Binder design against a Pleistophoridae DNA-directed RNA polymerase

Target, DNA-directed RNA polymerase from Pleistophoridae (possibly a single domain): MFRTILIEDNISILPTSKDHLTSLYMATNKKYTNRIIPNEGIGIRVKEIKKINGKELVEGCYIIYLEFILITYKLFKDEIVEATIIKQDENGIYLMHSIVNTIHVKILFPGTVKKYFVMKDSPEKHMCWCWTYKNDNFYFKNGQFVRCKIVHVSYTPFLVEARMDDNGLGPKEWW

Starting binder: AYFSKEQKLFQLLMRQFLVAIFDVLEELERQGETDPEIRREKVQEIVEEFREQIDDDDEHIVNQFKRYGEEILKIA

Predicted complex (target, then binder):
Amino acid sequence: MFRTILIEDNISILPTSKDHLTSLYMATNKKYTNRIIPNEGIGIRVKEIKKINGKELVEGCYIIYLEFILITYKLFKDEIVEATIIKQDENGIYLMHSIVNTIHVKILFPGTVKKYFVMKDSPEKHMCWCWTYKNDNFYFKNGQFVRCKIVHVSYTPFLVEARMDDNGLGPKEWW
Amino acid sequence: AYFSKEQKLFQLLMRQFLVAIFDVLEELERQGETDPEIRREKVQEIVEEFREQIDDDDEHIVNQFKRYGEEILKIA
């Protein structure tokens, strides 16, 4: 989910800039955009510089002490999100989210088993997960769009785990 | 590679969509526009612009644009 947080920090800008406020927005965005913010998700965009707390000249640069609002994208436990299957291995299914690079799914429908196959143009065995239900086989395929429920988000290191084990989860085309 | 060209292109397109959404809402705020319906209309225009850049078979991508547009309207 998109959220806002208040951050206090210091930002360096050149004293010769024609527009110090624009330089502050640019430098602050450069520092925080696409960064993992501990316990707050991914930095998206500076919304507003709220307050200038101070300014110092240090080594030819202005060091600006400020408070600002940052827009972040954060995944929450039990949130249902959409993503794309990018690969599968013995440890589960790996998804690419539109904003978060990788979501790992270990928890699948009961009766889901590993299937191995050999491709004509590859010497290595390939693997996919298969949900076996009432004598039907439903395959997880790379490139499928899926719904998953967030189980856990770690920030040391940044890792996202999810589940696809309930009605309406898994490949959207199944439902 | 772990990501296909289509998957990398989708993330790039989503990033461009988010920039466009935040840029238009910031411009409306600079103009002093506070009408929620005008804000919603502008977000919908951006969704339609990005919809034209994707294959008709990628309806789930369009739905994701719409969902993020609505979420951002709540916080902006």

All structures and binding outcomes here came from computed predictions, and none was measured.

Trial 1. Helix 3 of the binder received glycine in place of Ile61 and tryptophan in place of Tyr68. Ile61 had rested against target Phe145, while Tyr68 had touched target Phe2, Tyr73 and Ile99 and hydrogen-bonded to Ser98. The pair was predicted to impair binding severely, so the starting binder remained the parent sequence. Gly61 made no lasting contact, and Trp68 lost target Tyr73 and the hydrogen bond. Glycine's weak helix propensity or a poor fit of the larger ring could have been responsible.

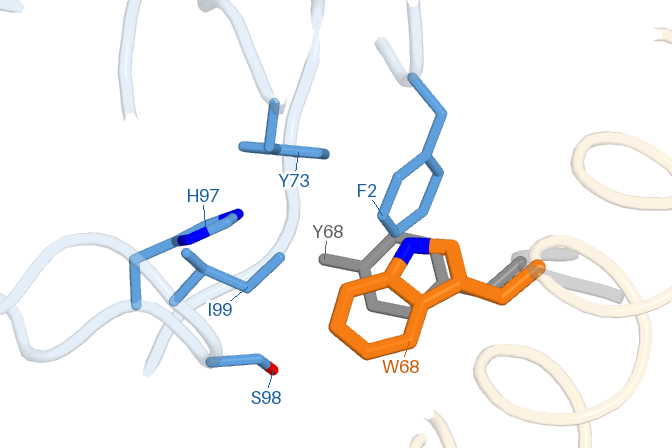
Tryptophan in place of Tyr68 near target Phe2, Tyr73, Ser98 and Ile99, with the old side chain gray, the new one orange and target residues blue. Dashes in these pictures mark polar contacts in a single prediction; a bond that most other predictions lack is treated as absent in the text.

Trial 2. Helix 1 received tyrosine in place of Phe22, which had lain against target Ile44, Arg45 and Ile71, and asparagine in place of Asp23, which had formed a salt bridge with that arginine. These changes were computed to be strongly unfavorable and were dropped. Tyr22 lost target Ile44, and Asn23 held Arg45 by only a hydrogen bond. A hydroxyl may have suited the largely nonpolar site poorly, though the lost charge could also have contributed.

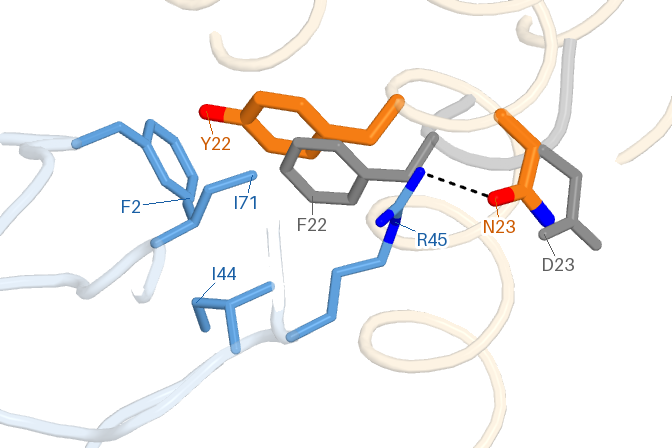
Tyrosine in place of Phe22 and asparagine in place of Asp23, with target Ile44, Arg45 and Ile71.

Trial 3. The changes were leucine in place of Met14, a helix 1 neighbor of target Ser98, and glutamate in place of Ile61, the helix 3 contact with target Phe145. Binding was predicted to be greatly impaired, and the parent sequence stood. Leu14 still met target Ser98, but Glu61 had no persistent partner. A carboxylate was plausibly a poor substitute for a hydrophobic group beside an aromatic ring, although its effect was not isolated.

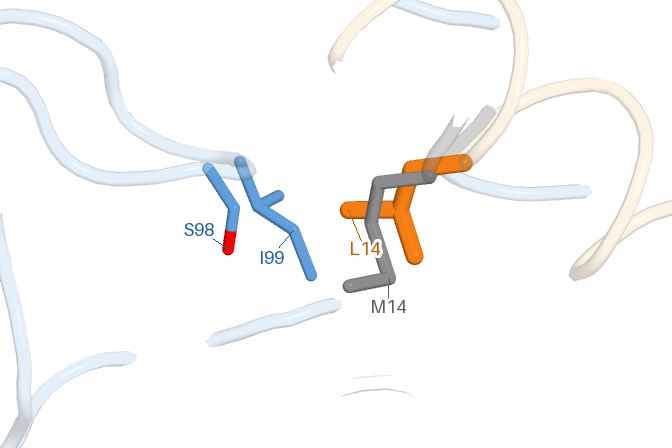
Leucine in place of Met14, with target Ser98 and Ile99.

Trial 4. This variant had isoleucine in place of Tyr2 in the N-terminal loop, isoleucine in place of Val19 in helix 1, and glutamate in place of Tyr68 in helix 3. Tyr2 had lacked a regular partner, Val19 had grazed target Arg45, and Tyr68 had engaged target Phe2, Tyr73, Ser98 and Ile99. The set was computed to be highly unfavorable and was discarded. The binder shifted on the target, all three new side chains made only faint contacts, and binder Gln11 lost its hydrogen bonds to target His97 and Asn101. Exchanging a well-surrounded ring for a charge was the likeliest cause.

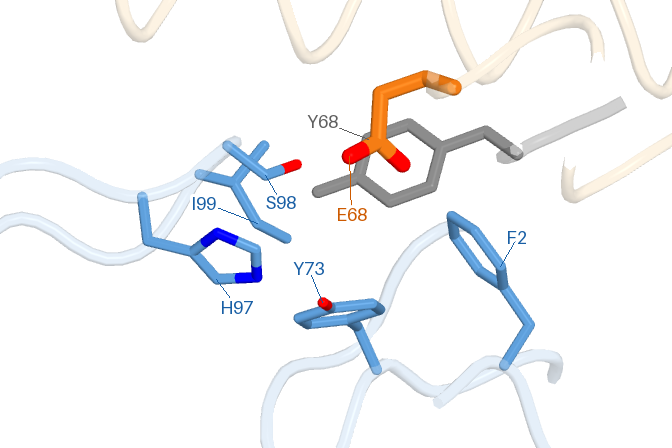
Glutamate in place of Tyr68, with target Phe2, Tyr73, Ser98 and Ile99.

Trial 5. Helix 1 took aspartate in place of Glu26, a salt-bridge partner of target Arg45, and helix 3 took phenylalanine in place of Ile75, which had touched target Phe2, Arg3 and Ile71 and made a backbone hydrogen bond to Lys47. Together they were predicted to improve binding, and this became the parent sequence. Asp26 kept the bridge, while Phe75 lay across target Phe2, Arg3 and Thr4 without the backbone bond. Binder Phe22 also reached target Phe2. The new ring may have covered this strand more fully, but the two changes shared the credit.

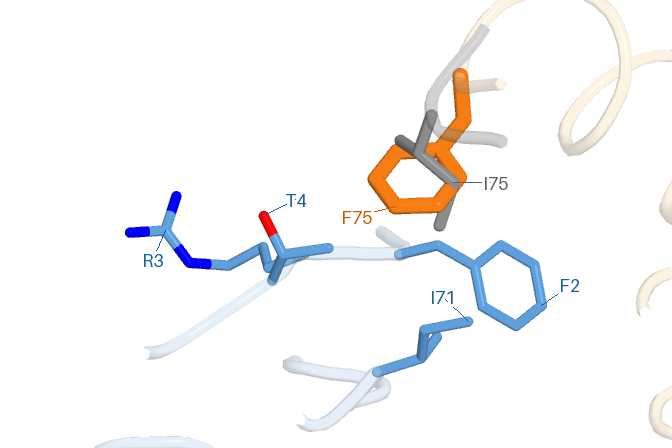
Phenylalanine in place of Ile75, with target Phe2, Arg3, Thr4 and Ile71.

Trial 6. The binder received leucine in place of Phe10 and glutamate in place of Asp26 in helix 1, and aspartate in place of Ile72 in helix 3. The old residues had contacted target Met96 and Ser98, Arg45, and Phe2, respectively. The computed effect was very unfavorable, and none was kept. Glu26 bridged both target Arg45 and Lys47, but Leu10 only brushed Met96 and Asp72 lost Phe2. Binder Tyr68 also lost much of its hold. An acid beside the hydrophobic cluster probably cost more than the extra bridge returned.

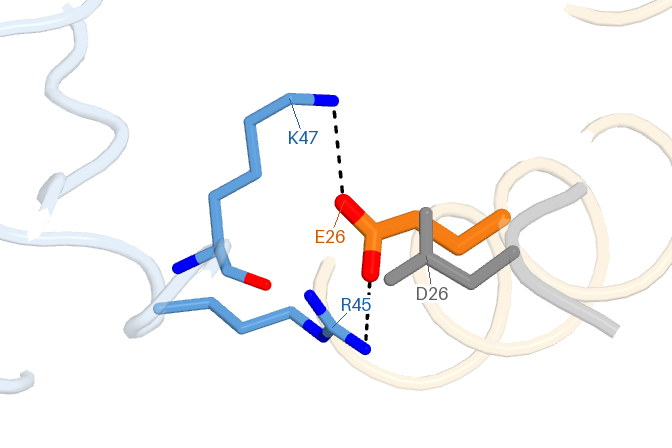
Glutamate in place of Asp26, with target Arg45 and Lys47.

Trial 7. Isoleucine went in place of Phe3, a loop residue touching target Ile86, Met96 and Asn101, and methionine in place of Leu18, which had met target Phe2, Ile44 and Ile99 from helix 1. Predicted binding was essentially unchanged, and the parent sequence was retained. Ile3 kept only target Asn101, while Met18 kept Phe2 and Ile99. Both sites appeared to tolerate another nonpolar shape.

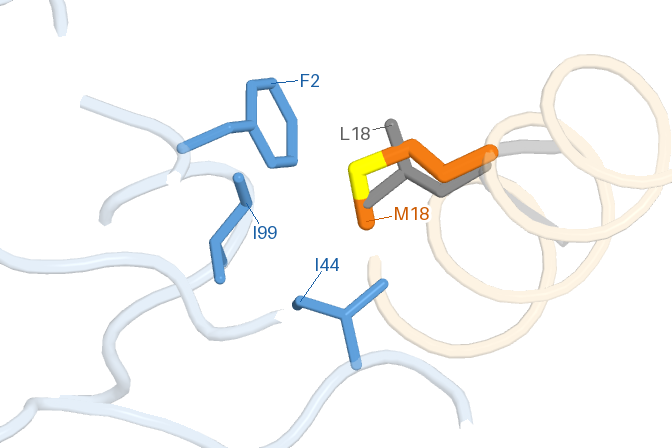
Methionine in place of Leu18, with target Phe2, Ile44 and Ile99.

Trial 8. The changes were arginine in place of Gln7 and tyrosine in place of Phe10 in helix 1, and leucine in place of Ile61 in helix 3. Gln7 and Phe10 had both touched target Met96, Phe10 also Ser98, and Ile61 by now only skimmed Phe145. The set was computed to be neutral and was not adopted. Arg7 reached target Ile86 as well as Met96, while Tyr10 and Leu61 had no stable contacts. Their lost contacts were either minor or offset by the arginine.

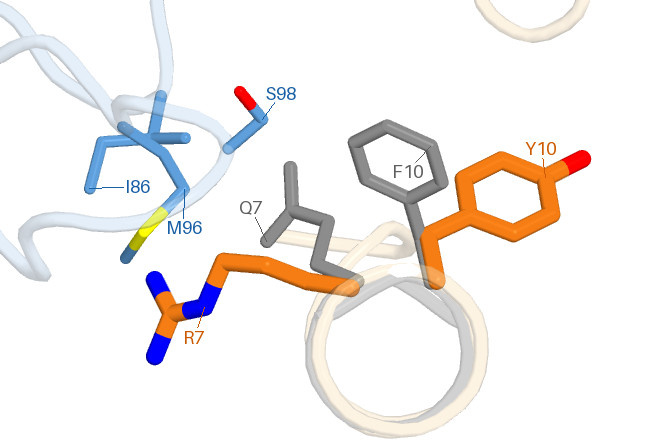
Arginine in place of Gln7 and tyrosine in place of Phe10, with target Ile86, Met96 and Ser98.

Trial 9. Leucine went in place of Phe22, the helix 1 contact with target Phe2, Ile44, Arg45 and Ile71, and also in place of Asp58, a loop residue at the edge of target Phe145. Binding was predicted to stay about level, leaving the parent sequence as it was. Leu22 retained target Arg45 and Ile71, and Leu58 had no consistent partner. Position 22 apparently did not require a ring.

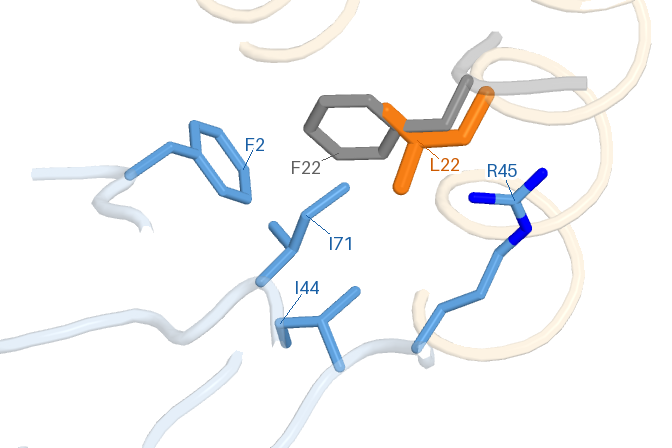
Leucine in place of Phe22, with target Phe2, Ile44, Arg45 and Ile71.

Trial 10. This variant had alanine in place of Tyr2 in the loop, with glutamine in place of Arg15 and tyrosine in place of Leu18 in helix 1. Tyr2 had grazed target Ile86, Arg15 had hydrogen-bonded to Asn34 and the Ile99 backbone, and Leu18 had touched Phe2, Ile44 and Ile99. The combination was predicted to impair binding and was set aside. Gln15 moved to target Thr33, Asn34 and the Ile44 backbone, and Tyr18 added a hydrogen bond to Ser98. Binder Phe3 and Gln7, however, lost target Met96. The bulkier residue at 18 may have unsettled helix 1, though the contacts gave no clear explanation.

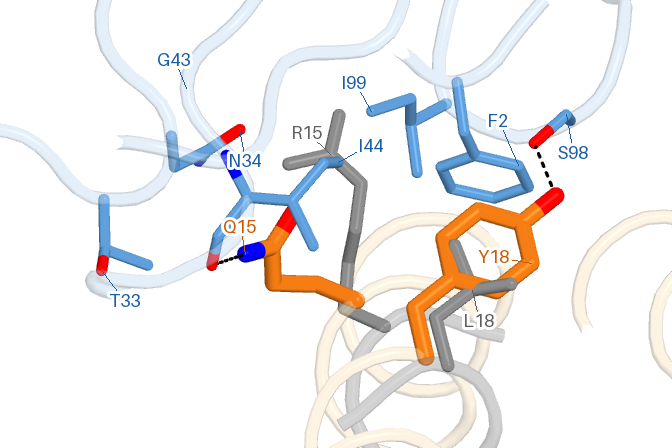
Glutamine in place of Arg15 and tyrosine in place of Leu18, with target Phe2, Thr33, Asn34, Ile44, Ser98 and Ile99.

Trial 11. Helix 1 received aspartate in place of Phe22, which had touched target Phe2, Ile44, Arg45 and Ile71, and helix 3 received threonine in place of Phe75, which had covered target Phe2, Arg3 and Thr4. The pair was computed to be strongly unfavorable and was discarded. The binder could not be placed reliably, so no contacts could be read. Replacing both rings with small polar groups presumably removed too much hydrophobic surface around target Phe2.

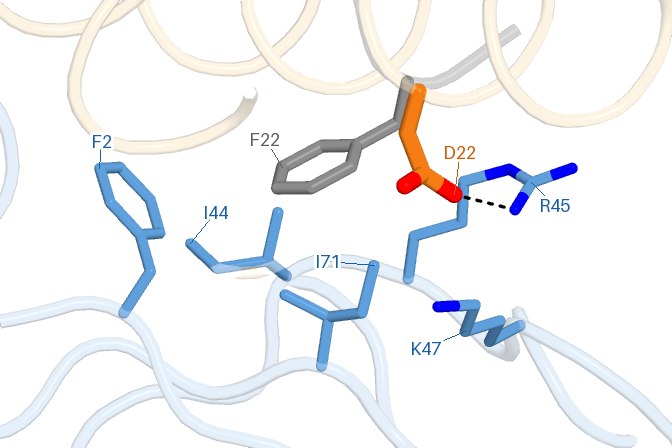
Aspartate in place of Phe22, with target Phe2, Ile44, Arg45 and Ile71.

Trial 12. Glutamate went in place of Asp58, the loop residue near target Phe145, and glutamine in place of Glu71, a helix 3 contact with target Phe2. Predicted binding hardly moved, and the parent sequence stayed. Glu58 formed no lasting contact, while Gln71 still leaned on target Phe2, suggesting that this contact did not depend on charge.

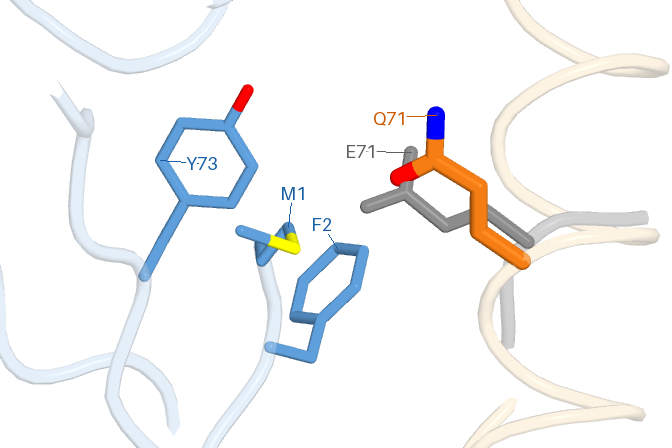
Glutamine in place of Glu71, with target Met1, Phe2 and Tyr73.

Trial 13. The binder took glycine in place of Asp23 and threonine in place of Asp26 in helix 1, and methionine in place of Ile61 in helix 3. Both aspartates had bridged to target Arg45, and Ile61 had lightly touched Phe145. The changes were computed to be neutral and were not carried forward. Both bridges disappeared, but binder Glu29 formed one with target Lys47, and Met61 brushed Met96. The Arg45 bridges thus seemed replaceable, which pointed toward Tyr22 as the larger problem in trial 2.

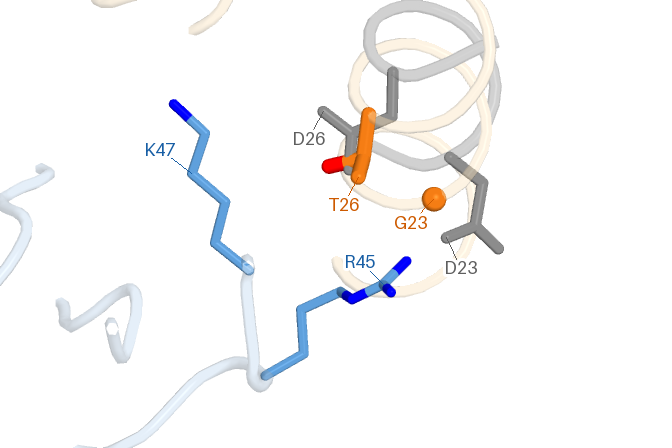
Threonine in place of Asp26 and glycine in place of Asp23, with target Arg45 and Lys47.

Trial 14. Helix 1 received isoleucine in place of both Leu18 and Phe22, which between them had touched target Phe2, Ile44, Arg45, Ile71 and Ile99. Helix 3 received phenylalanine in place of His60, a neighbor of target Phe145. No appreciable change in binding was predicted, so the parent sequence held. Both isoleucines lost target Ile44 and Ile22 also lost Phe2, while Phe60 added Ala83. Keeping positions 18 and 22 nonpolar seemed to matter more than their exact shapes.

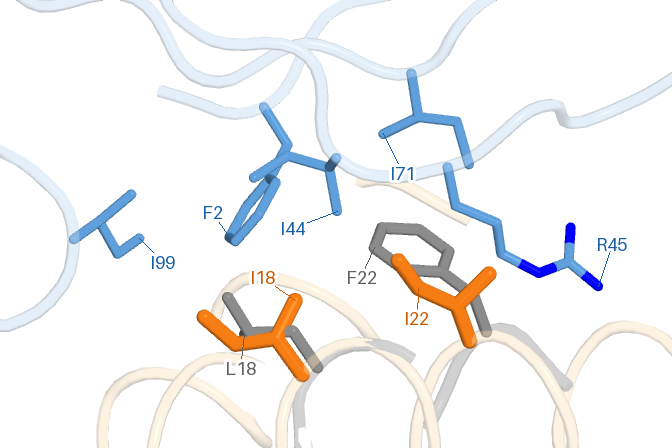
Isoleucine in place of Phe22 and Leu18, with target Phe2, Ile44, Arg45, Ile71 and Ile99.

Trial 15. Leucine went in place of Phe3 in the loop and of Arg15 and Phe22 in helix 1. Phe3 had touched target Ile86, Met96 and Asn101, Arg15 had hydrogen-bonded to Asn34 and the Ile99 backbone, and Phe22 had met Phe2, Ile44, Arg45 and Ile71. The trio was computed to be favorable and became the parent sequence. Leu3 contacted target Met96 and Thr102, Leu15 settled against Thr33, Asn34 and Ile44, and Leu22 kept Arg45 and Ile71. Binder Gln11 gained hydrogen bonds to the backbone of target Val100 and Asn101. Since Leu22 had appeared in a neutral pair, nonpolar packing at 15 or a better fit at 3 was the more likely source of the gain.

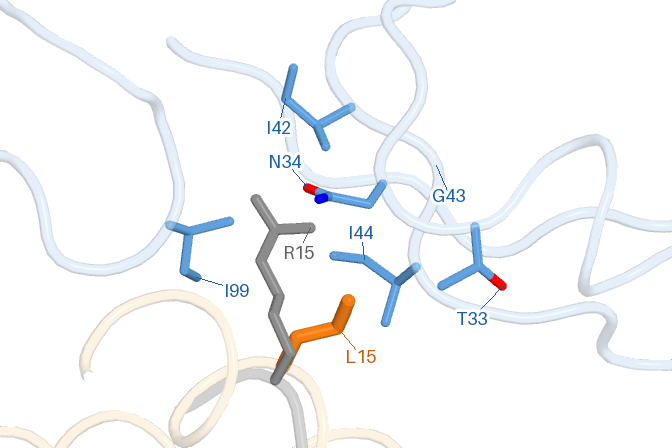
Leucine in place of Arg15, with target Thr33, Asn34, Ile44 and Ile99.

Trial 16. The changes were isoleucine in place of Leu15 and glutamate in place of Asp23 in helix 1, and proline in place of Tyr68 in helix 3. Leu15 had touched target Thr33, Asn34 and Ile44, and Asp23 had bridged to Arg45. Tyr68 had contacted target Phe2, Tyr73, Ser98 and Ile99 while hydrogen-bonding to His97. The set was predicted to impair binding sharply and was dropped. Ile15 met target Asn34 and Ile99, Glu23 lost the bridge, and Pro68 only grazed Phe2 and Ser98. Proline probably did the most harm, removing the ring and likely straining the helix.

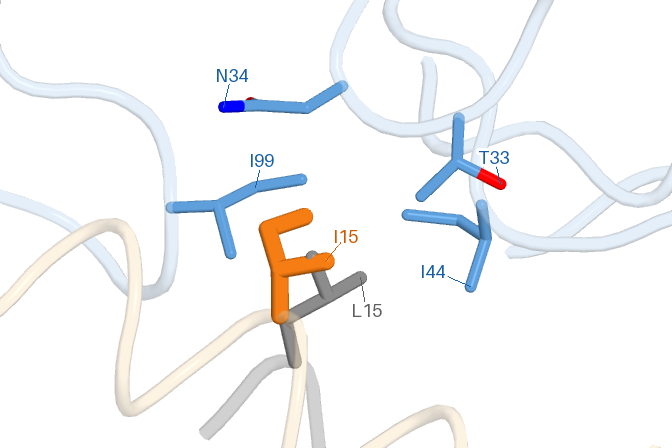
Isoleucine in place of Leu15, with target Thr33, Asn34, Ile44 and Ile99.

Trial 17. Helix 3 received tryptophan in place of His60, glutamine in place of Arg67 and glutamate in place of Tyr68. His60 had touched target Phe145, Arg67 had bridged to Glu82, and Tyr68 had engaged Phe2, Tyr73 and His97 through Ile99. The result was computed to be unfavorable, and the parent sequence was kept. Trp60 moved to target Thr84 and Met96, Gln67 lost the bridge, and Glu68 held only Ser98. Loss of the tyrosine was again a likely cause, alongside the lost charge pair.

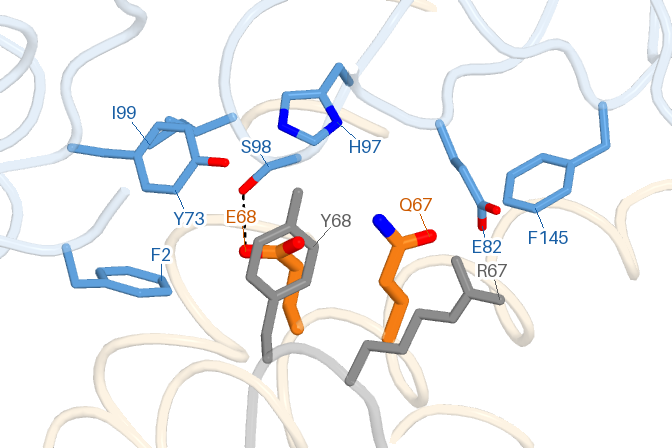
Glutamate in place of Tyr68 and glutamine in place of Arg67, with target Phe2, Tyr73, Glu82, Ser98 and Ile99.

The best design came from trial 15 and carried Leu3, Leu15, Leu22, Asp26 and Phe75. Its interface was modelled with confidence, and it was predicted to bind far better than the starting binder.

Final binder: AYLSKEQKLFQLLMLQFLVAILDVLDELERQGETDPEIRREKVQEIVEEFREQIDDDDEHIVNQFKRYGEEILKFA

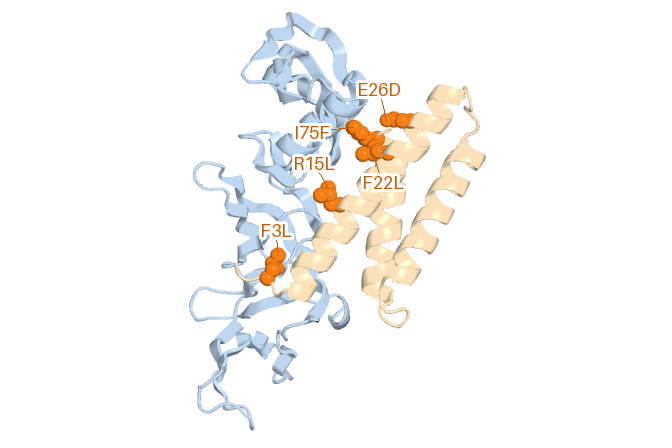
The whole final complex, with the target pale blue, the binder pale orange and side chains that differ from the start as orange spheres.

Overall, the predictions favored hydrophobic coverage of target Phe2, Ile44, Ile71 and Ile99 by binder helices 1 and 3. This meant medium-sized nonpolar side chains at binder position 18, leucine, isoleucine or phenylalanine at 22, isoleucine at 72 and phenylalanine at 75. Tyrosine was favored at 68, where it combined ring contacts with a hydrogen bond to target His97 or Ser98. Every variant lacking it fared worse, though each carried other changes. The best design extended the nonpolar surface with Leu15 against target Thr33, Asn34 and Ile44, and Leu3 against target Met96 and Thr102.

Among polar contacts, the favored design had binder Gln11 hydrogen-bonded to the backbone of the target loop from His97 to Asn101, and binder Arg67 paired with target Glu82. Acids at binder positions 23 and 26 complemented target Arg45 but appeared replaceable, and positions 58 and 71 tolerated the substitutions tried. The predictions disfavored combinations that put acids at binder positions 22, 61, 68 or 72, tyrosine at 18 or 22, threonine at 75, glycine at 61, or tryptophan or proline at 68.